Researcher: The site mixes greasy side chains with charged and polar ones along a helical surface, so a binder has to cover the first kind without stranding the second. The target is a MarR family transcriptional regulator from Tsukamurella, and the binder is a 76-residue minibinder.

Target sequence: MGSTDEARWLSEAEMAAWLPLINIAMQLPAKLDTQLRSDSGLTHYEFMVLSQLSQAEGRKMGLSALADAANSSPSRLSHVLRKLGESGWLVRHATGRSAYAELTADGLAVLDAAARGHVEEVRRRVFDSLDPGDVKALATVLPKISASLGDPGSHSGHRGQATQQEIPRRA

Starting binder: SLRRMIHQLMDEIFNYYEENGGDSYLLLDQALTLVQMASKDKELKEETKQRFIDFIEKNKDRIEDADEILEKIRKA

Co-folded model of the target and the binder:
């Protein structure tokens, strides 16, 4: 009865799970960005852009879809694409009123080289502190939450969608 | 409490950014998340917004697209 009065507030147990979850969601990307910048010279955002392209059909992606996948403004994406293009890691194409980016062989190589260090950092930050039972529990529970983020009824908000594509399929 | 946790998270975020720099859009994501968490407590929500605004204005020369990010936080 009381919980319906306040729009179904979180229980004490739910809050105990929620606060660590949100803390991880906010801090982990920043730490991974630091690792990527230090080890590979890529920002986390640049790594994500290259990773998205590597997984796209033909290693090409329209700029609108890429901005959505990277949860960023068009101006930020345009700036980063220019920088990555100047490095030779992708090529921007315009076709009439459409624009897309295509990953080059050099871009794939720099992504593949960066991915090993990135995976090692993910292991160090997340999995090295967990036993196999913990990992199994995460693999069971997290997909349930992830599925809810994709629903129209959830605010499929600008935050949740970028994380799933951080690590390339090959890595 | 929620109030204590949100202020502790902001302290950690600001200290980390001052020590390491970082992606300005990650900072925006953090701001919007904490503002949303505080949304049911009007005073805490405004405190949260104001702390991020103050931090970003203080560090404007280090924060890419700071004006755009500030505008989004002010509208949150």
């Amino acid at each position: 009865m009381g919980s319906t009065d306040e729009a179904r507030w979180l229980s004490e147990a739910e809050m105990a799970a929620w606060l660590p979850l949100i803390n991880i969601a906010m801090q982990l990307p920043a730490k991974l960005d630091t690792q990527l910048r230090s080890d590979s010279g890529l920002t986390h955002y640049e790594f994500m852009v290259l990773s998205q392209l590597s997984q796209a059909e033909g290693r090409k992606m329209g700029l609108s879809a890429l901005a959505d996948a990277a949860n960023s403004s068009p101006s930020r994406l345009s700036h980063v694409l220019r920088k990555l293009g100047e490095s030779g890691w992708l090529v921007r194409h315009a076709t009439g009123r459409s624009a897309y980016a295509e990953l080059t062989a050099d871009g794939l190589a720099v992504l593949d080289a960066a991915a090993r260090g990135h995976v090692e950092e993910v292991r160090r930050r997340v999995f090295d502190s967990l036993d196999p039972g913990d990992v199994k529990a995460l693999a069971t529970v997290l997909p349930k939450i992830s599925a809810s983020l994709g629903d129209p009824g959830s605010h499929s908000g600008h935050r949740g969608q970028a994380t799933q594509q951080e690590i390339p399929r090959r890595a | 409490s929620l109030r204590r946790m949100i202020h502790q998270l902001m302290d950690e975020i600001f200290n980390y950014y001052e020590e390491n720099g970082g992606d300005s859009y990650l900072l925006l994501d953090q701001a919007l998340t904490l503002v949303q968490m505080a949304s049911k407590d009007k005073e805490l929500k405004e405190e949260t917004k104001q702390r991020f605004i103050d931090f970003i204005e203080k560090n404007k020369d280090r924060i890419e697209d700071a004006d755009e990010i500030l505008e989004k936080i002010r509208k949150a």

Modeller: The structures and binding outcomes here are all computed predictions, with no measurement behind them. At the start, the binder's first two helices lie against target L19, I22, M26 and their neighbors, while its loops reach target R76 and H79. Each mutant is compared with the reference, the best design up to that point.

Researcher: What happens with D23Q, in the loop after helix 1, together with L26A and Q30G in helix 2?

Modeller: The combination is computed to be unfavorable. In the reference, binder D23 forms a salt bridge with target R76, binder L26 rests against target P29, and binder Q30 lies on target M26 and hydrogen bonds to its backbone. The mutant has no reliable placement. Losing a charge and two sizable side chains could explain that, but the blame cannot be divided. The starting design stays the reference.

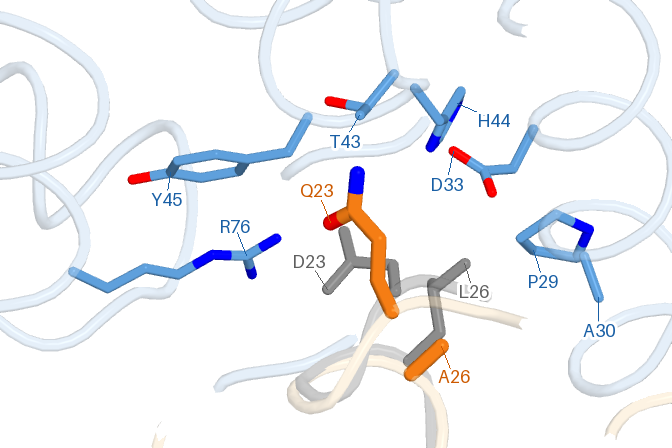
D23Q and L26A, overlaid on the earlier pose near target P29, D33 and R76, with old side chains gray, new ones orange and target residues blue. Each close-up shows one of several predicted models, with close polar atoms joined by dashes; the discussion ignores those that don't recur across predictions.

Researcher: And L32R, in helix 2?

Modeller: That replacement is computed to be unfavorable and is dropped. Binder L32 has no consistent contact with the target, yet with arginine there the model cannot settle on a binding arrangement. The contacts do not explain why, though a charge in place of leucine might disturb the binder's own fold.

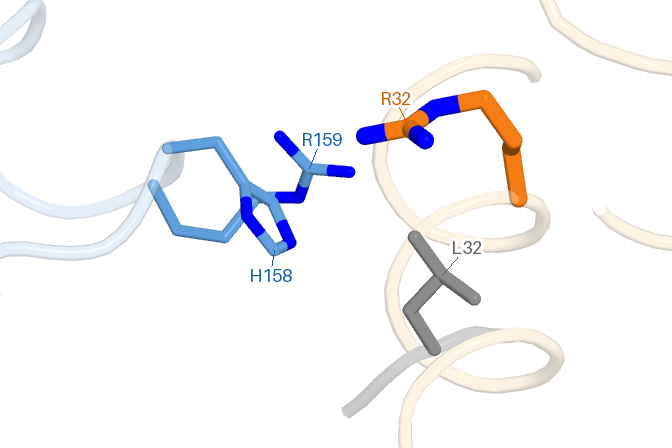
L32R, overlaid on the earlier pose, with target H158 and R159.

Researcher: How does I13A fare in helix 1?

Modeller: It is computed to be favorable, and the mutant becomes the reference. Binder I13 only grazes target M26, and alanine makes no lasting contact. Elsewhere, the backbone of binder D23 gains a hydrogen bond to target D33. The smaller side chain may let the binder settle a little differently, which would make the benefit indirect.

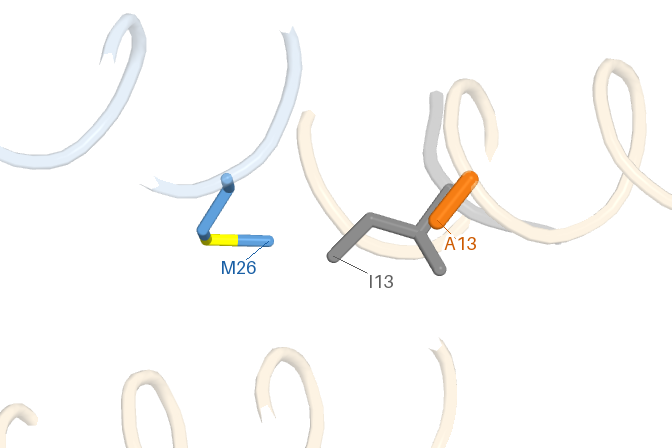
I13A beside target M26.

Researcher: What about N20V at the end of helix 1, Y25F in helix 2 and E64Q in a later loop?

Modeller: Together they are computed to be strongly unfavorable, so none is kept. In the reference, binder N20 brushes target T34 and R37, binder Y25 leans on target R76, and binder E64 sits against target H79 with a hydrogen bond. The mutant cannot be placed with confidence. It gives up an amide, a hydroxyl and a negative charge at once, and any of those losses might matter.

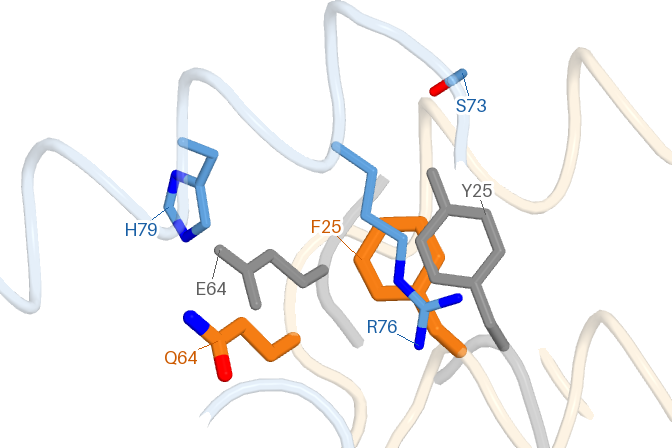
E64Q and Y25F with target S73, R76 and H79.

Researcher: Suppose the loop takes E64R, with E68N in helix 4.

Modeller: This pair is computed to be unfavorable, and the reference stands. Binder R64 still hydrogen bonds to target H79 but loses the glutamate's close fit against it. Binder N68 loses the light contact that E68 has with target S75. The binder also becomes more positive near target R76, which may be a poor match, although neither replacement is seen alone.

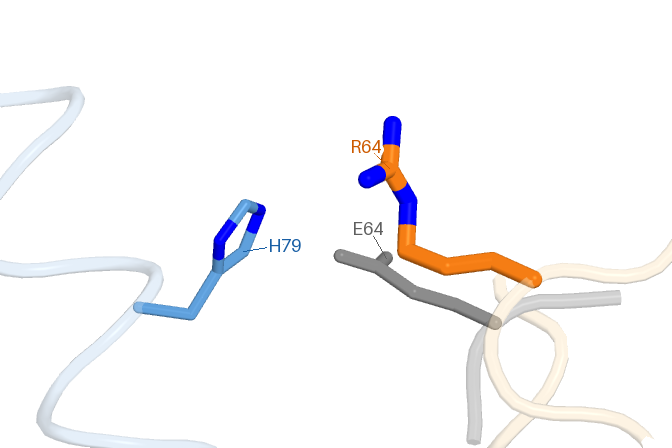
E64R beside target H79.

Researcher: What do E12R in helix 1, L26P and E68D do together?

Modeller: They are computed to be very unfavorable and are all discarded. In the reference, binder E12 hydrogen bonds to target Q27, binder L26 covers target P29, A30 and D33, and binder E68 just reaches target S75. No dependable complex emerges for the mutant. Proline is a natural suspect, since it lacks the backbone NH that a helix uses, but the other replacements may contribute.

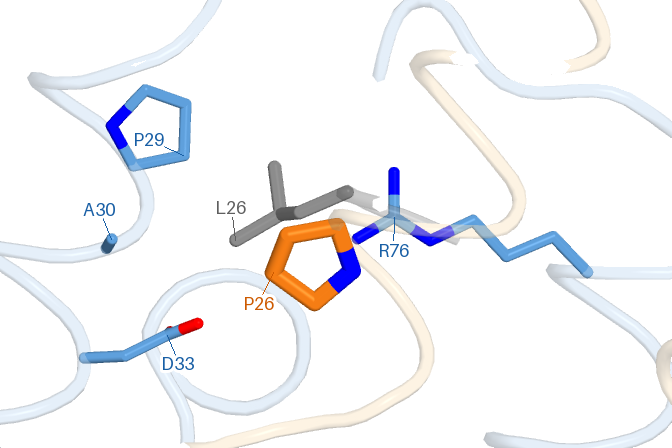
L26P with target P29, A30, D33 and R76.

Researcher: And Q30L by itself?

Modeller: Leucine there is computed to be strongly unfavorable, so glutamine stays. Binder Q30 both lies against target M26 and hydrogen bonds to its backbone, whereas the mutant's position on the target is uncertain. Leucine could offer nonpolar contact to a methionine, but its side chain cannot make that bond. I infer that this spot needs a polar tip as well as bulk.

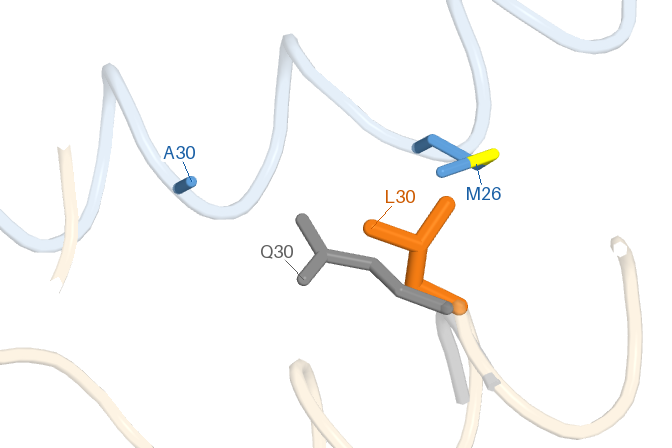
Q30L, overlaid on the earlier pose, with target M26 and A30.

Researcher: What does D23A do alone?

Modeller: It is computed to be unfavorable and is not carried forward. Binder D23 sits close to the like charge of target D33, to which its backbone hydrogen bonds, and it forms the salt bridge with target R76. With alanine, no clear binding mode remains. Removing the carboxylate should ease the repulsion, so the result suggests that the salt bridge is worth more than the repulsion costs.

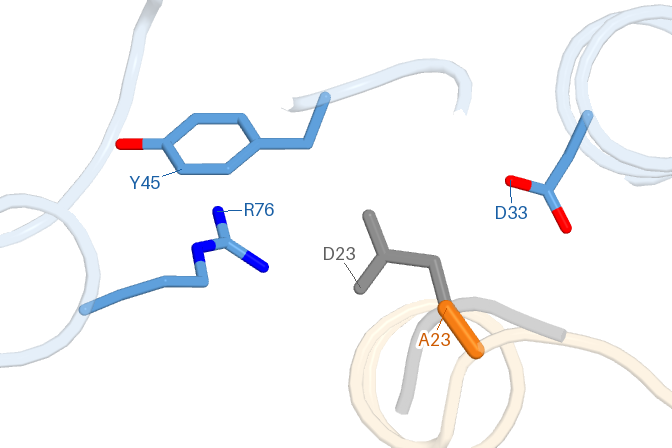
D23A with target D33, Y45 and R76.

Researcher: How about M5F and Y16H, both in helix 1?

Modeller: The pair is computed to be favorable, and both enter the reference. Binder M5 contacts target L19, while the phenylalanine ring spans L19 and I22. Binder H16 keeps the tyrosine's contacts with target A30 and K31 and its hydrogen bond to target T34. It also bonds to the backbone of target A30, as tyrosine does in the starting design but not in the outgoing reference. Wider nonpolar coverage and that bond could each help.

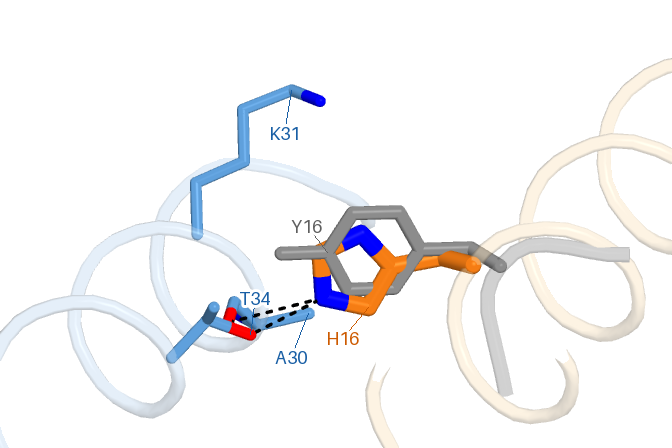
Y16H with target A30, K31 and T34.

Researcher: What comes of N20H?

Modeller: It is computed to be about neutral, and the reference keeps asparagine. Either side chain at binder position 20 rests against target T34, so the larger ring seems to add nothing useful.

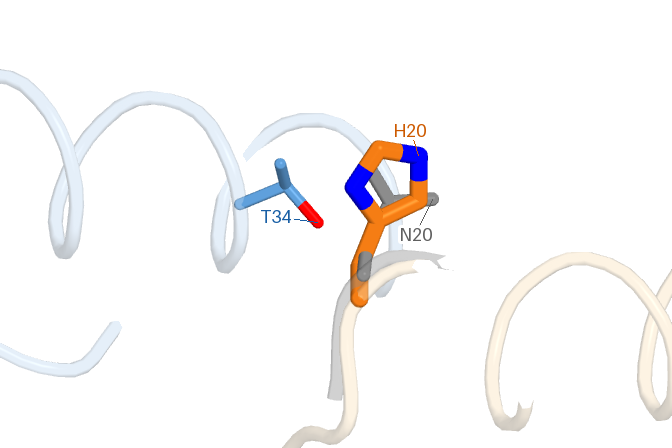
N20H beside target T34.

Researcher: And M37V, in helix 2?

Modeller: Valine is computed to be favorable and is adopted. Binder M37 and V37 both contact target I22, so a change of partner does not explain the gain. A short, branched side chain may fit that nonpolar surface with less flexibility to lose on binding.

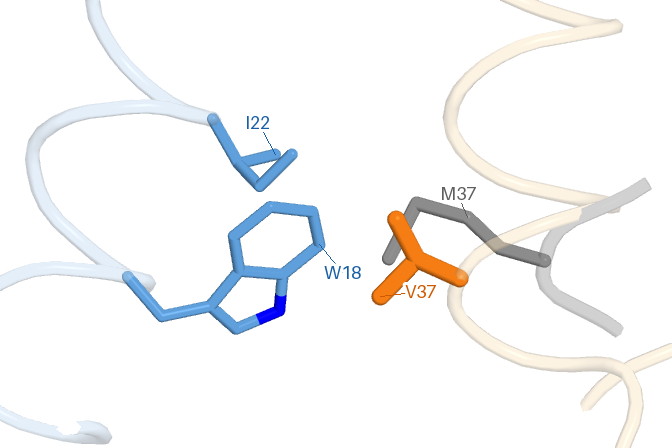
M37V with target W18 and I22.

Researcher: What about D65F, in the loop before helix 4?

Modeller: This replacement is computed to be favorable too, giving a new reference. Binder D65 has no regular partner on the target, whereas phenylalanine lies against target H79. A broad, flat ring suits the face of a histidine, and that added contact is the likely source of the gain.

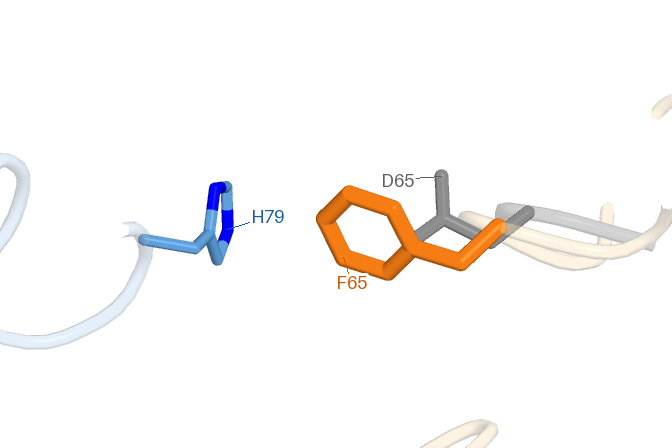
D65F beside target H79.

Researcher: How does N20H behave in this background?

Modeller: It is computed to make little difference, so binder N20 remains. Both residues touch target T34 and hydrogen bond to target R37 through their own backbone. A backbone bond needs no particular side chain, which may be why the exchange is tolerated.

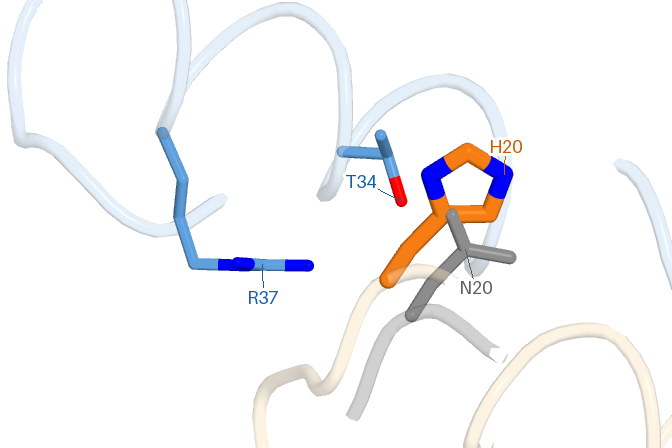
N20H with target T34 and R37.

Researcher: And if the binder takes F65I?

Modeller: Isoleucine is computed to be strongly unfavorable, and phenylalanine is retained. The contact between binder position 65 and target H79 dwindles to a graze, and a new one between binder D23 and target T43 does not make up for it. Since phenylalanine outdoes both aspartate and isoleucine, I infer that the ring's shape and reach matter more than greasiness alone.

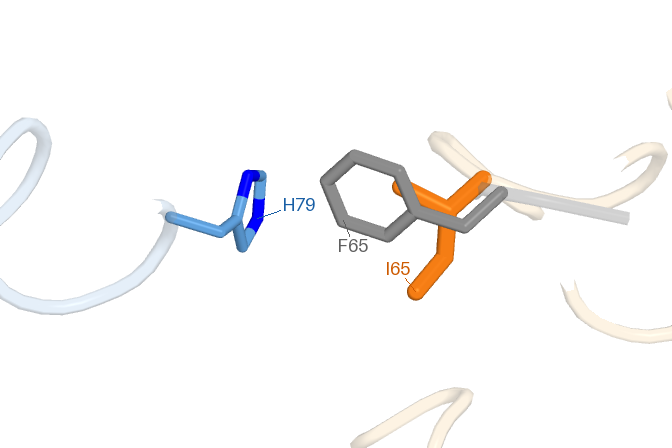
F65I beside target H79.

Researcher: What happens with E12K in helix 1, T33I in helix 2 and F52W in helix 3?

Modeller: The set is computed to be favorable, and all three join the reference. Binder T33 contacts target M26, while isoleucine extends across target I22, A25 and M26. Binder K12 gives up the glutamate's hydrogen bond to target Q27 and only skims target N23 and Q27. Binder W52 just reaches target M26, where F52 has no stable contact. Isoleucine's fuller coverage of the nonpolar patch is an appealing explanation, but no mutant isolates it.

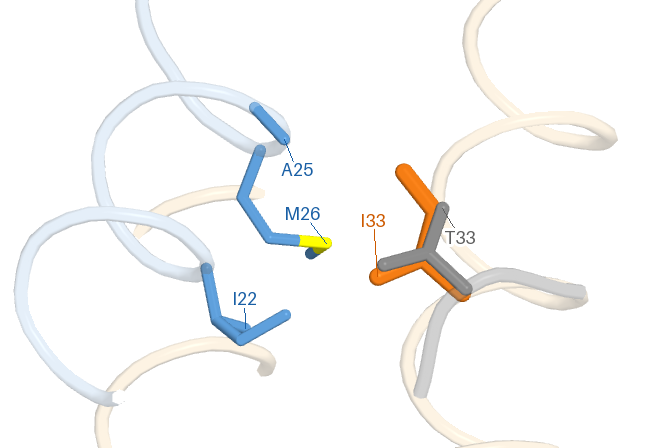
T33I with target I22, A25 and M26.

Researcher: With those in place, what does N20H do?

Modeller: Once more it is computed to be essentially neutral, and the reference is unchanged. Binder H20 keeps the asparagine's contact with target T34 and its backbone hydrogen bond to target R37, and finds no new partner.

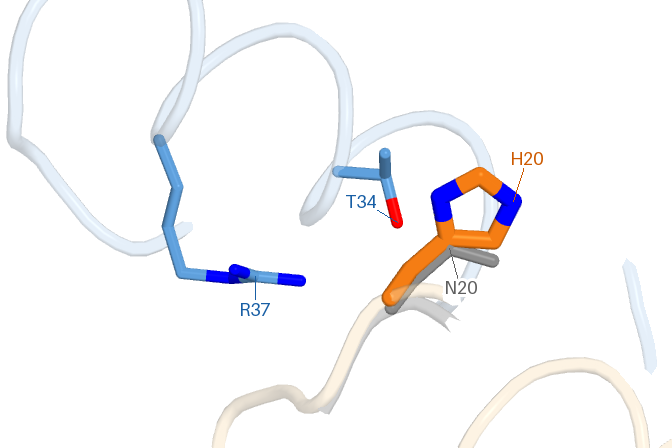
N20H alongside target T34 and R37.

Researcher: Which design is best overall?

Modeller: The one carrying M5F, E12K, I13A, Y16H, T33I, M37V, F52W and D65F. Its predicted binding is far better than the starting design's, and its interface is modelled with confidence.

Final binder: SLRRFIHQLMDKAFNHYEENGGDSYLLLDQALILVQVASKDKELKEETKQRWIDFIEKNKDRIEFADEILEKIRKA

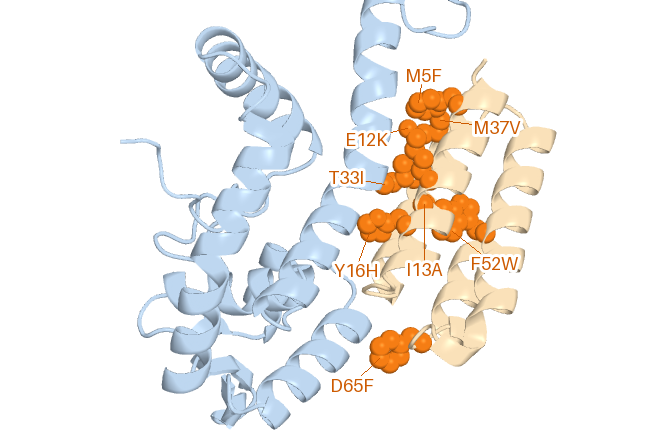
The whole final complex, with the target pale blue, the binder pale orange and side chains that differ from the start as orange spheres.

Researcher: So what does this target want from a binder?

Modeller: The predictions favor nonpolar cover over target L19, I22, A25 and M26, supplied by binder F5, L9, I33, L34 and V37, with binder L26 over target P29. Bigger is not always better, since valine is preferred to methionine at binder position 37 and alanine to isoleucine at 13.

Around that patch, they favor specific polar partners. Binder Q30 bonds to the backbone of target M26, and binder H16 to target T34 and the backbone of A30. The acids at binder positions 23 and 29 pair with target R76, and binder E68 bonds to target S75. Target H79 is met by aromatic rings, binder Y25 and F65. Binder position 20 accepts asparagine or histidine about equally.

They argue against removing the carboxylate at binder position 23, or putting leucine at 30, arginine at 32 or isoleucine at 65. Proline at 26 and less acidic residues at 64 and 68 also look risky, though that evidence comes only from combined replacements.